Binder variants against an Enterobacterales CdiI immunity protein

The target was a CdiI immunity protein domain-containing protein from Enterobacterales.

Target sequence: MKRNVFILESLLKVFDANYVVDSDVSLLSGLDVNNKHDLKKACELLLKDEYFSFSDKERNDFISTIDYFLEDKGCEFEDLLGNLSLVFDDDILNNRGFIFNIRDIISSY

Starting binder sequence: SNLSDKEKIEIIKELQDEVDEKLDEIIEDPSLSYEEQKEKMLEAVQEKLDEAFEKLPDLKPKYEKRAEQANFVAMMLLDSLLEIAEEELEAENN

Structure prediction before any mutation:
């Protein structure tokens, strides 16, 4: 399977203003996206159940796709993250760090 | 005449190989923006999914039950269809 960055929009859509409902946005209030502990809480609230609605093969594709693009040290995920309207209170300070933290969190489940 | 579950799996895998070649062409085209690549990839995957449903109409209702995701579920659609066919093969062998 060729690595396709666009599938990561499906993974992260739970945090996109175009898809998330207002009650779920309120659950993220006060959580700092740049703090891994807070991000883990955000993921447990909004991402974990959706992540397990995908098949085993689809979940493996998310992880291997992230790993593929992280190996390219020039990849800053600017187009991916700019194409999402993320609902976090704080701006993401390190795009690669955010993506790595998501990968680390979902792989721990 | 009628396709076995194993034959259905082989058809889906051939369609996956065809779409993977098309996706490589799209990714490697330096003239395309992110949004243009996304649109062309969605079109390519949907075209092959439609071909899959023409060849394997019995899988369409099960697929539609699983399909709930945003734009990029389309790029995983053949993977989802393959999973359905593999589950049918496992059920047949039980």
């Amino acid at each position: 399977m060729k690595r396709n960055v666009f599938i990561l929009e499906s993974l992260l859509k739970v945090f996109d203003a175009n898809y998330v409902v207002d009650s779920d946005v309120s659950l993220l209030s006060g959580l700092d996206v740049n703090n891994k502990h807070d991000l883990k809480k955000a993921c447990e609230l909004l991402l974990k159940d959706e992540y397990f609605s995908f098949s085993d093969k689809e979940r493996n594709d998310f992880i291997s796709t992230i790993d593929y693009f992280l190996e390219d040290k020039g990849c800053e995920f600017e187009d991916l993250l700019g194409n999402l309207s993320l609902v976090f209170d704080d701006d993401i300070l390190n795009n690669r760090g955010f993506i790595f933290n998501i990968r680390d969190i979902i792989s721990s489940y | 005449s009628n396709l076995s579950d194993k034959e259905k799996i082989e058809i889906i895998k051939e369609l996956q190989d065809e779409v993977d070649e098309k996706l490589d062409e799209i990714i490697e085209d330096p003239s395309l923006s992110y949004e243009e690549q996304k649109e062309k990839m969605l079109e390519a995957v949907q075209e092959k999914l439609d071909e899959a449903f023409e060849k394997l109409p019995d899988l369409k209702p099960k697929y539609e039950k699983r399909a709930e995701q945003a734009n990029f579920v389309a790029m995983m659609l053949l993977d989802s269809l393959l999973e359905i066919a593999e589950e049918e093969l496992e059920a047949e062998n039980n």

All structures and binding outcomes here were computed by structure prediction, and none was measured.

1. The binder carrying A70Q was predicted to bind far better than the starting design. Ala70, in a binder loop, had made no lasting contact, and the longer, polar glutamine only grazed target Ser53. Elsewhere, binder Asp24 settled against target Met1, while binder Met76 and Glu83 lost their packing against target Phe62 and Ser55, respectively. So light a touch hardly explained the gain, which may have reflected a shift in how the binder sat. This variant became the working design.

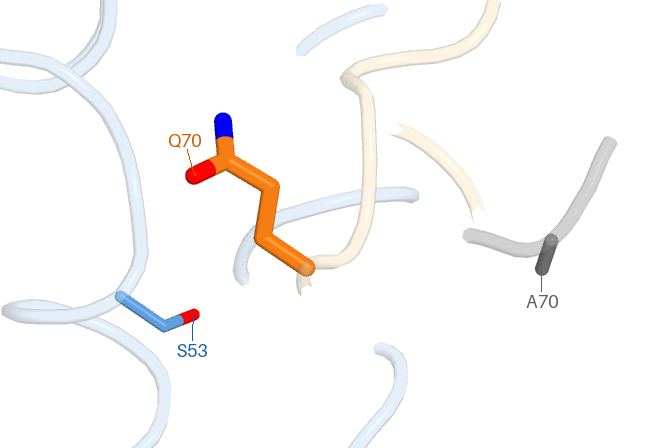
A70Q near target Ser53, with the old binder laid onto the new pose; the old side chain is gray, the new one orange and target residues blue. Dashes in these pictures mark polar contacts in a single prediction; the text goes by what most predictions agree on, which may be fewer bonds.

2. Predicted affinity for the K38N variant fell far below that of the working design. Lys38, in binder helix 2, had rested against target Phe6 and Glu9 and formed a salt bridge with the latter. With asparagine, the binder could not be placed reliably on the target. The shorter, neutral side chain probably lacked both the reach and the charge for that role, and Lys38 stayed.

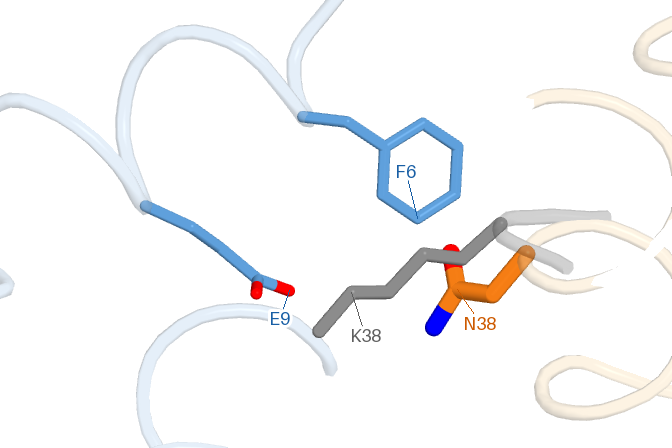
K38N laid onto the earlier design's pose, with target Phe6 and Glu9.

3. The modelled grip of the L23F variant on the target tightened. Leu23, in binder helix 1, had packed against target Met1, whereas phenylalanine just brushed target Asn4. The clearer change came in the binder loop, where Asn71 gained a backbone-to-backbone hydrogen bond with target Ser53 and packed against target Ser53 and Phe54. This may have outweighed the contacts lost between binder Asp24 and target Met1 and between binder Met75 and target Ile7. L23F joined the working design.

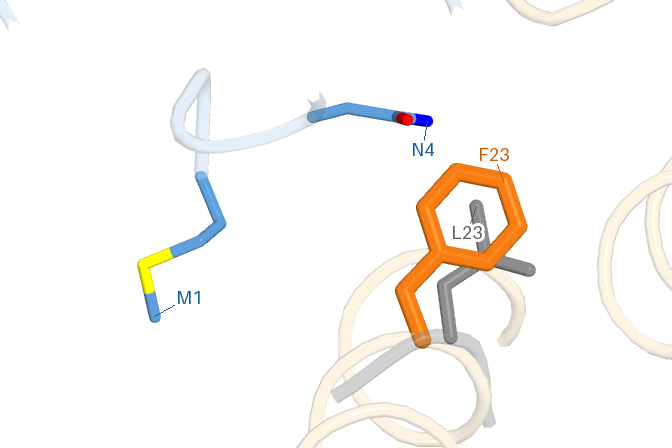
L23F beside target Met1 and Asn4.

4. Relative to the working design, V73K greatly weakened the predicted association. Val73, in the binder loop, had nestled among target Ile7, Ser10, Phe54, Glu58 and Phe62, with its backbone hydrogen-bonded to that glutamate. Lysine made a salt bridge to target Glu58 but packed only against Phe54, and binder Asn71 lost its hold on target Ser53 and Phe54. A charge pair apparently could not replace a snug fit in a largely nonpolar pocket, so Val73 was retained.

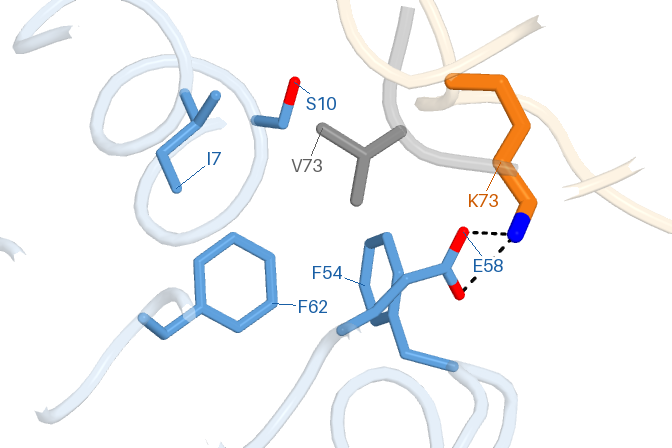
V73K among target Ile7, Ser10, Phe54, Glu58 and Phe62.

5. The binder carrying I27E outperformed the working design in predicted binding. Ile27, in binder helix 1, had skimmed target Arg3, and glutamate lay just as lightly against target Lys2 and Asn4. Binder Asp20 gained packing against target Met1 and Lys2 and a hydrogen bond to the Lys2 backbone, although binder Val73 and Met76 lost some packing. A negative charge plausibly suited the target's positively charged N-terminal stretch. I27E was carried forward.

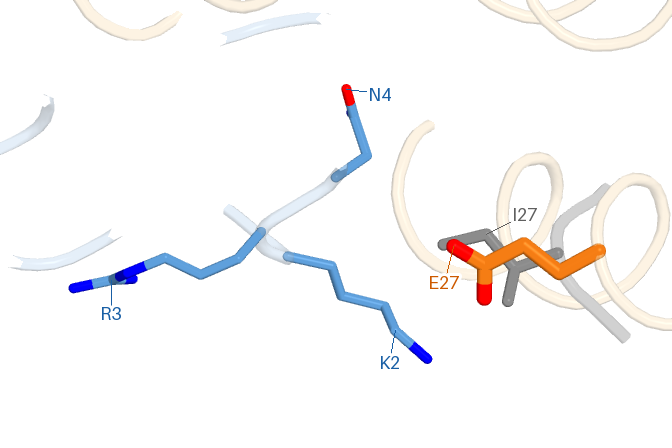
I27E near target Lys2, Arg3 and Asn4.

6. Predicted affinity for the K38M variant dropped sharply. Binder Lys38 had supplied packing against target Phe6 and the salt bridge to target Glu9, and with methionine no trustworthy arrangement of the complex emerged. Because methionine preserved much of lysine's length and nonpolar stem, the missing positive charge was the likeliest cause, as with asparagine. The mutation was dropped.

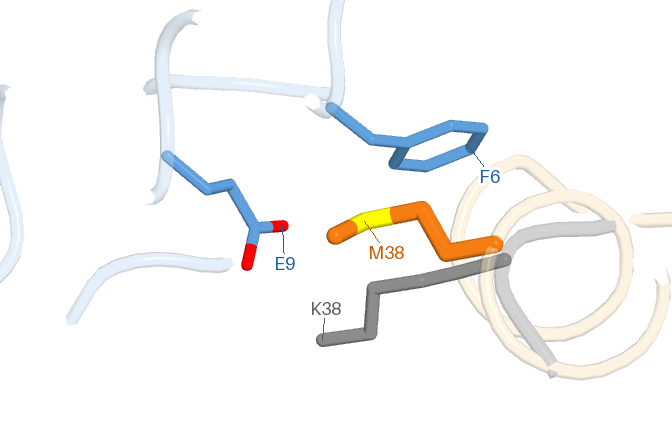
K38M laid onto the earlier design's pose, with target Phe6 and Glu9.

7. The computed grip of the F23I variant neither tightened nor loosened appreciably. In the working design, binder Phe23 now lay against target Met1. Isoleucine made only glancing contact with target Met1, Lys2 and Asn4, and binder Tyr34 lost its packing against target Glu9. An aromatic ring therefore seemed unnecessary in this setting, but with nothing gained, Phe23 remained.

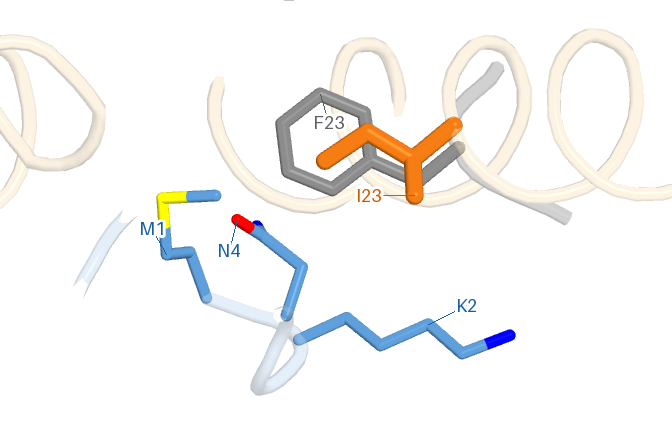
F23I beside target Met1, Lys2 and Asn4.

8. Relative to the working design, E27L weakened the modelled association. Leucine grazed target Arg3 and Phe6 instead of Lys2 and Asn4. Target Lys2 also lost its contacts with binder Asp20 and its salt bridge with binder Asp24, while binder Val73 and Met76 recovered some packing. Binder Glu27, which was kept, may have helped hold its acidic neighbours near the target's N-terminus.

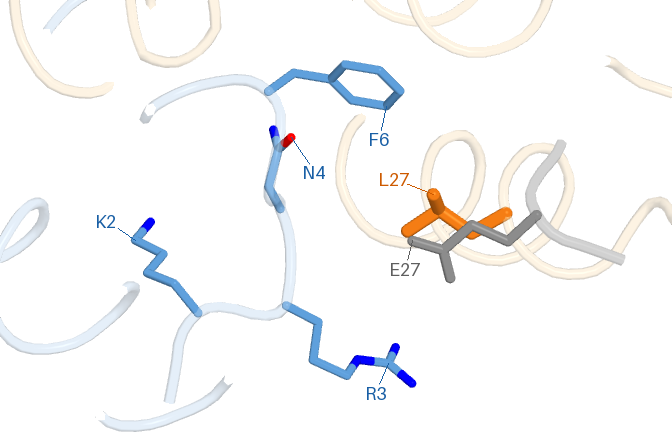
E27L near target Lys2, Arg3, Asn4 and Phe6.

9. The binder carrying M41D was predicted to bind far worse than the working design. Met41, in binder helix 2, had leaned on target Phe6. Aspartate still touched that ring and added a hydrogen bond to target Asn4, and new packing appeared elsewhere. Pulling a carboxylate out of water and placing it against a nonpolar ring probably cost more than those contacts returned. Met41 stayed.

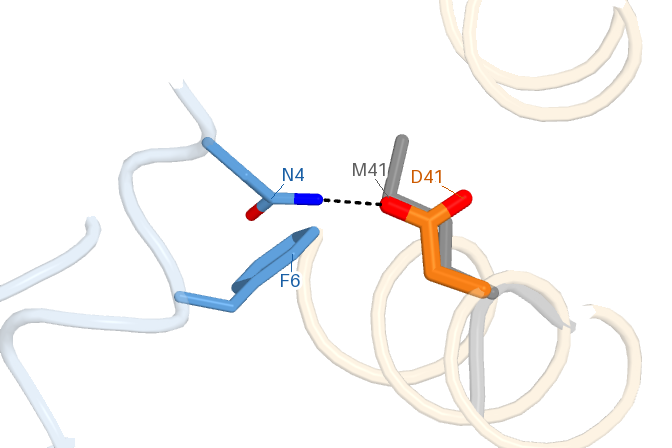
M41D beside target Asn4 and Phe6.

10. Predicted affinity for the F72M variant stayed about the same. Phe72, in the binder loop, had only skirted target Phe54 and Glu58, and methionine did likewise. Binder Gln70 lost the hydrogen bond it had by then formed with target Glu58, at no evident cost. The ring seemed to contribute little despite its size, and the working design was unchanged.

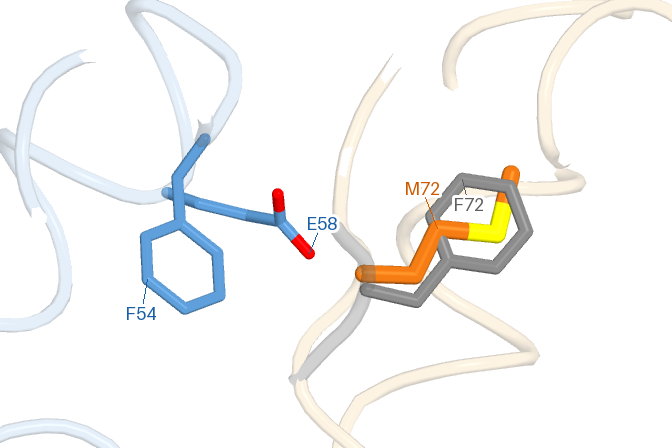
F72M near target Phe54 and Glu58.

11. The modelled grip of the E27R variant loosened. Arginine formed a hydrogen bond to the backbone of target Arg3, a more definite contact than glutamate's light touch on target Lys2 and Asn4. It also brought a positive charge toward an already basic segment, and repulsion may have outweighed the new bond. Binder Glu27 was retained.

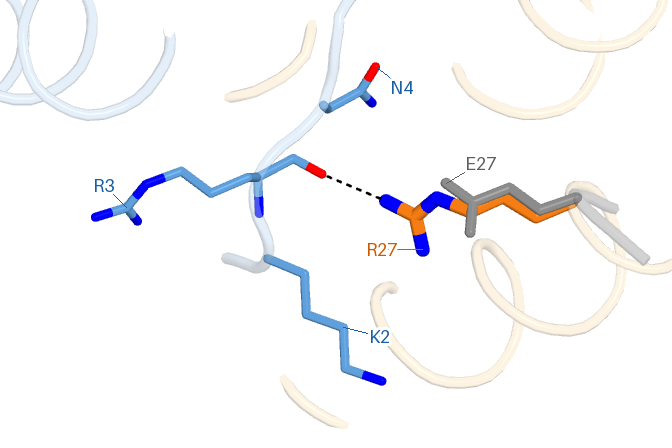
E27R near target Lys2, Arg3 and Asn4.

12. Relative to the working design, Y34Q severely weakened the predicted association. Tyr34, in binder helix 2, had spanned target Phe6, Glu9, Asp79, Leu80 and Asn83 and hydrogen-bonded to Glu9. Glutamine packed against and hydrogen-bonded to target Asp79, and its backbone bonded to target Asn83, but both it and binder Gln37 came away from target Phe6. The new polar contacts seemed a poor substitute for the broad aromatic surface, and Tyr34 stayed.

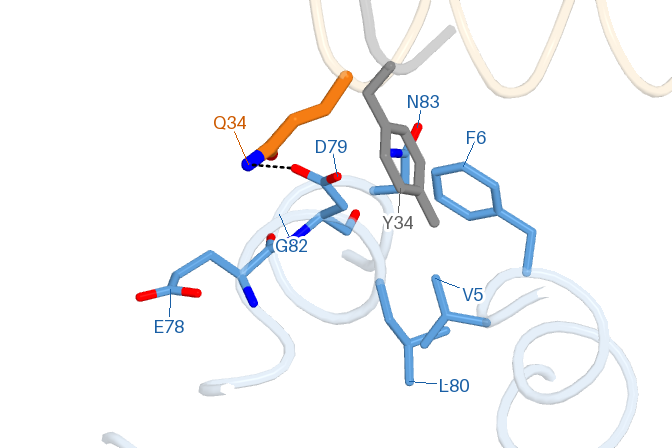
Y34Q with nearby target residues including Phe6, Asp79, Leu80 and Asn83.

13. The binder carrying D20G underperformed the working design in predicted binding. Asp20, in binder helix 1, had packed against target Met1 and Lys2 and hydrogen-bonded to the Lys2 backbone. Glycine, having no side chain, kept no stable contact and may also have made the helix less rigid. Extra packing by binder Val73 and Met76 did not make up the difference, and the mutation was set aside.

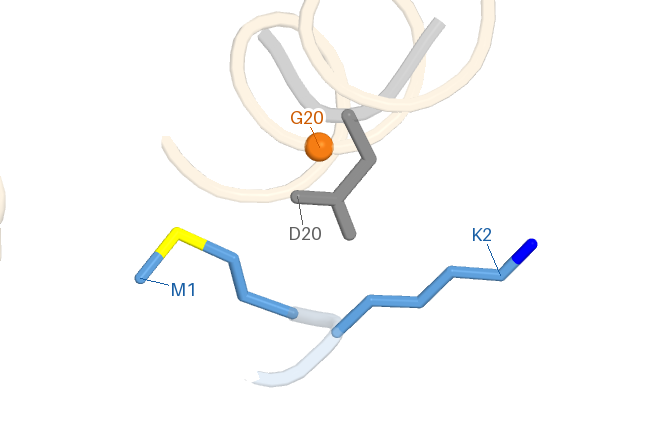
D20G beside target Met1 and Lys2.

14. Predicted affinity for the V73K variant, now in a binder containing I27E, went down steeply. Valine had packed against target Phe54, Glu58 and Phe62, whereas lysine lay against target Ser10 and Phe54 and lost the backbone hydrogen bond to target Glu58. Binder Gln70 and Asn71 also lost hydrogen bonds to target Glu58 and Ser53, respectively. The long, charged side chain again appeared to unsettle the surrounding loop, so valine remained.

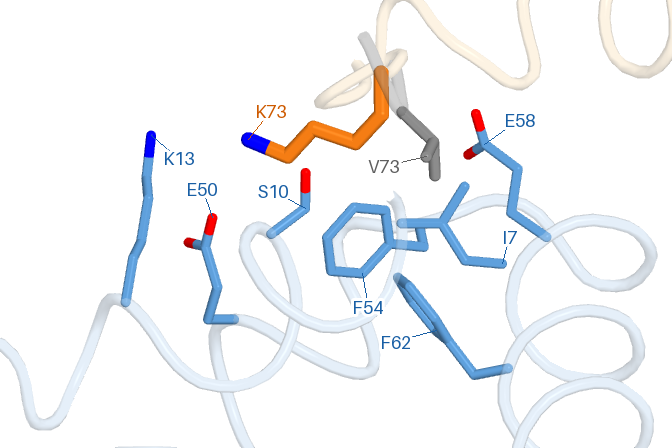
V73K with nearby target residues including Ser10, Phe54, Glu58 and Phe62.

15. The computed grip of the E27T variant loosened greatly. Threonine gave up glutamate's faint contacts with target Lys2 and Asn4 and found no consistent partner. Binder Tyr34 lost packing against target Glu9, as did binder Asp79 against target Met1. Removal of the negative charge fitted the direction of the result, but the contacts did not explain why it was larger than with leucine or arginine. Binder Glu27 was kept.

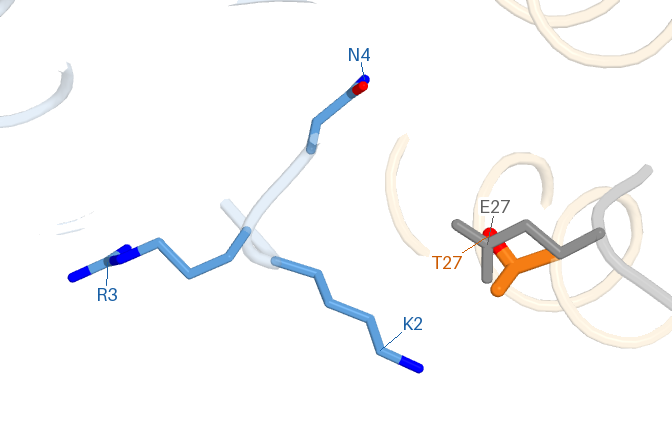
E27T near target Lys2, Arg3 and Asn4.

16. Relative to the working design, S80Y weakened the modelled association by a wide margin. Ser80, in binder helix 4, had hydrogen-bonded to target Glu58. Tyrosine kept such a bond and added packing there, but binder Val73 lost both its backbone hydrogen bond and its packing with the same glutamate. The bulky ring probably crowded the loop away from their shared partner, and Ser80 stayed.

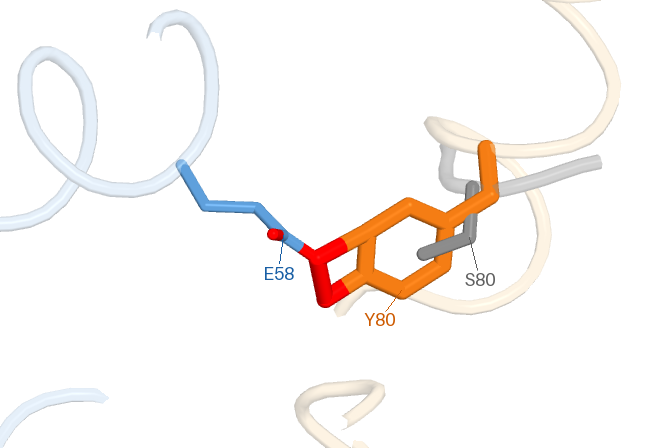
S80Y beside target Glu58.

17. The binder carrying F72R roughly matched the working design in predicted binding. Arginine, like phenylalanine, only brushed target Phe54 and Glu58, and it formed no salt bridge. Among the shifts elsewhere, binder Gln70 traded its hydrogen bond to target Glu58 for packing against target Ser55. Together with the methionine variant, this suggested a tolerant position at the rim of the interface. The mutation was not adopted.

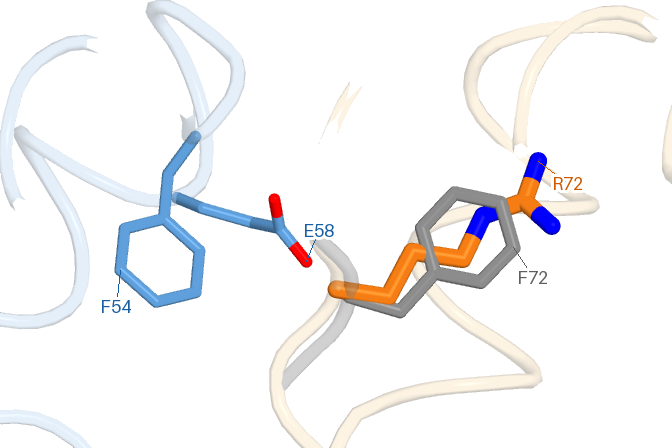
F72R near target Phe54 and Glu58.

18. Predicted affinity for the V73H variant fell a long way. Histidine kept the backbone hydrogen bond to target Glu58, packed against target Ile7, Ser10, Phe54 and Phe62, and added hydrogen bonds to target Ser10 and the Ile7 backbone. Binder Met75 left target Asn4, but the contacts alone did not explain so large a loss. As with lysine, burying a larger, more polar group may have been costly. Binder Val73 was retained.

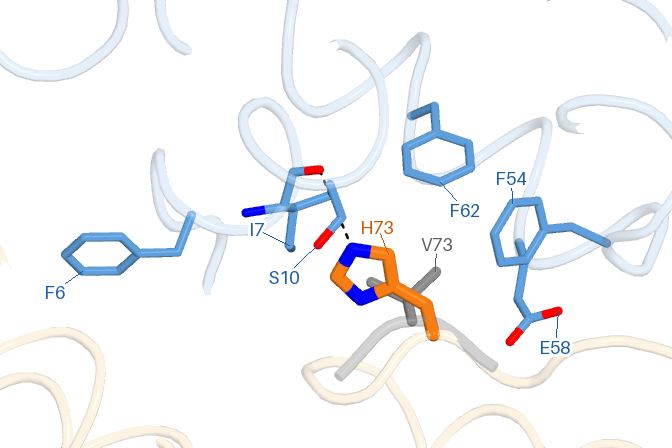
V73H among target Phe6, Ile7, Ser10, Phe54, Glu58 and Phe62.

19. The modelled grip of the D79A variant was essentially unchanged. Binder Asp79, in helix 4, had packed against target Met1 and formed a salt bridge with target Lys57, while sitting close to the negative charge of target Asp61. Alanine kept only a slight touch on target Met1. Losing an attraction and a repulsion together may have left the balance even, and the working design kept its aspartate.

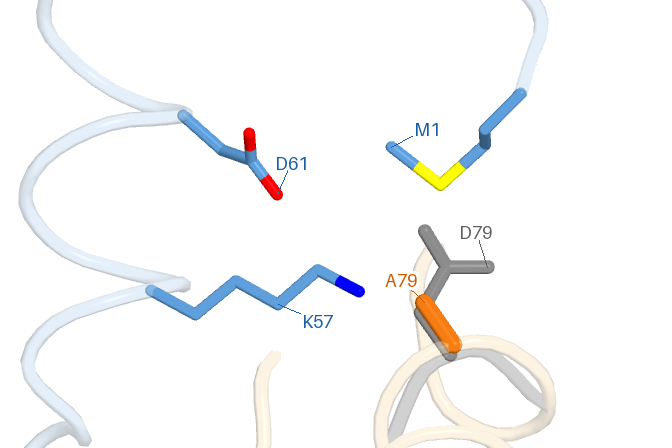
D79A near target Met1, Lys57 and Asp61.

The best design overall carried A70Q/L23F/I27E. It was predicted to bind far better than the starting design, and its interface was modelled with confidence.

Final binder sequence: SNLSDKEKIEIIKELQDEVDEKFDEIEEDPSLSYEEQKEKMLEAVQEKLDEAFEKLPDLKPKYEKRAEQQNFVAMMLLDSLLEIAEEELEAENN

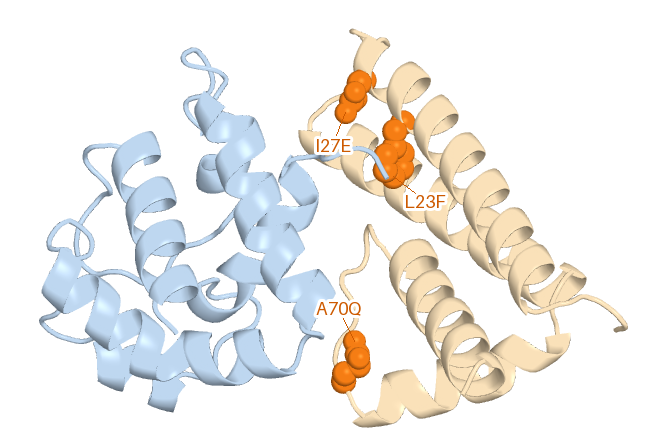
The whole final complex, with the target pale blue, the binder pale orange and the side chains that differ from the start as orange spheres.

Around target Phe6 and Glu9, the predictions favored a binder helix 2 with a broad aromatic side chain at Tyr34, a long positive one at Lys38 and a nonpolar one at Met41. At target Phe54, Glu58 and Phe62, they favored a compact, nonpolar Val73 in the binder loop, with its backbone free to bond to the glutamate and a small binder Ser80 leaving it room. Glutamine was preferred to alanine at binder position 70. Binder Asn71, Met75 and Met76 also lined the interface, although they were never varied.

Toward the target's basic N-terminus, the predictions favored an acidic face on binder helix 1, particularly Asp20 and Glu27, with phenylalanine or isoleucine at position 23. Binder positions 72 and 79 tolerated the replacements tried. The binder changes to avoid, by these predictions, were removing the charge at 20, 27 or 38, losing the ring at 34, placing an acid at 41, putting a larger polar group at 73 and adding bulk at 80, even where the new side chain offered a hydrogen bond or salt bridge of its own.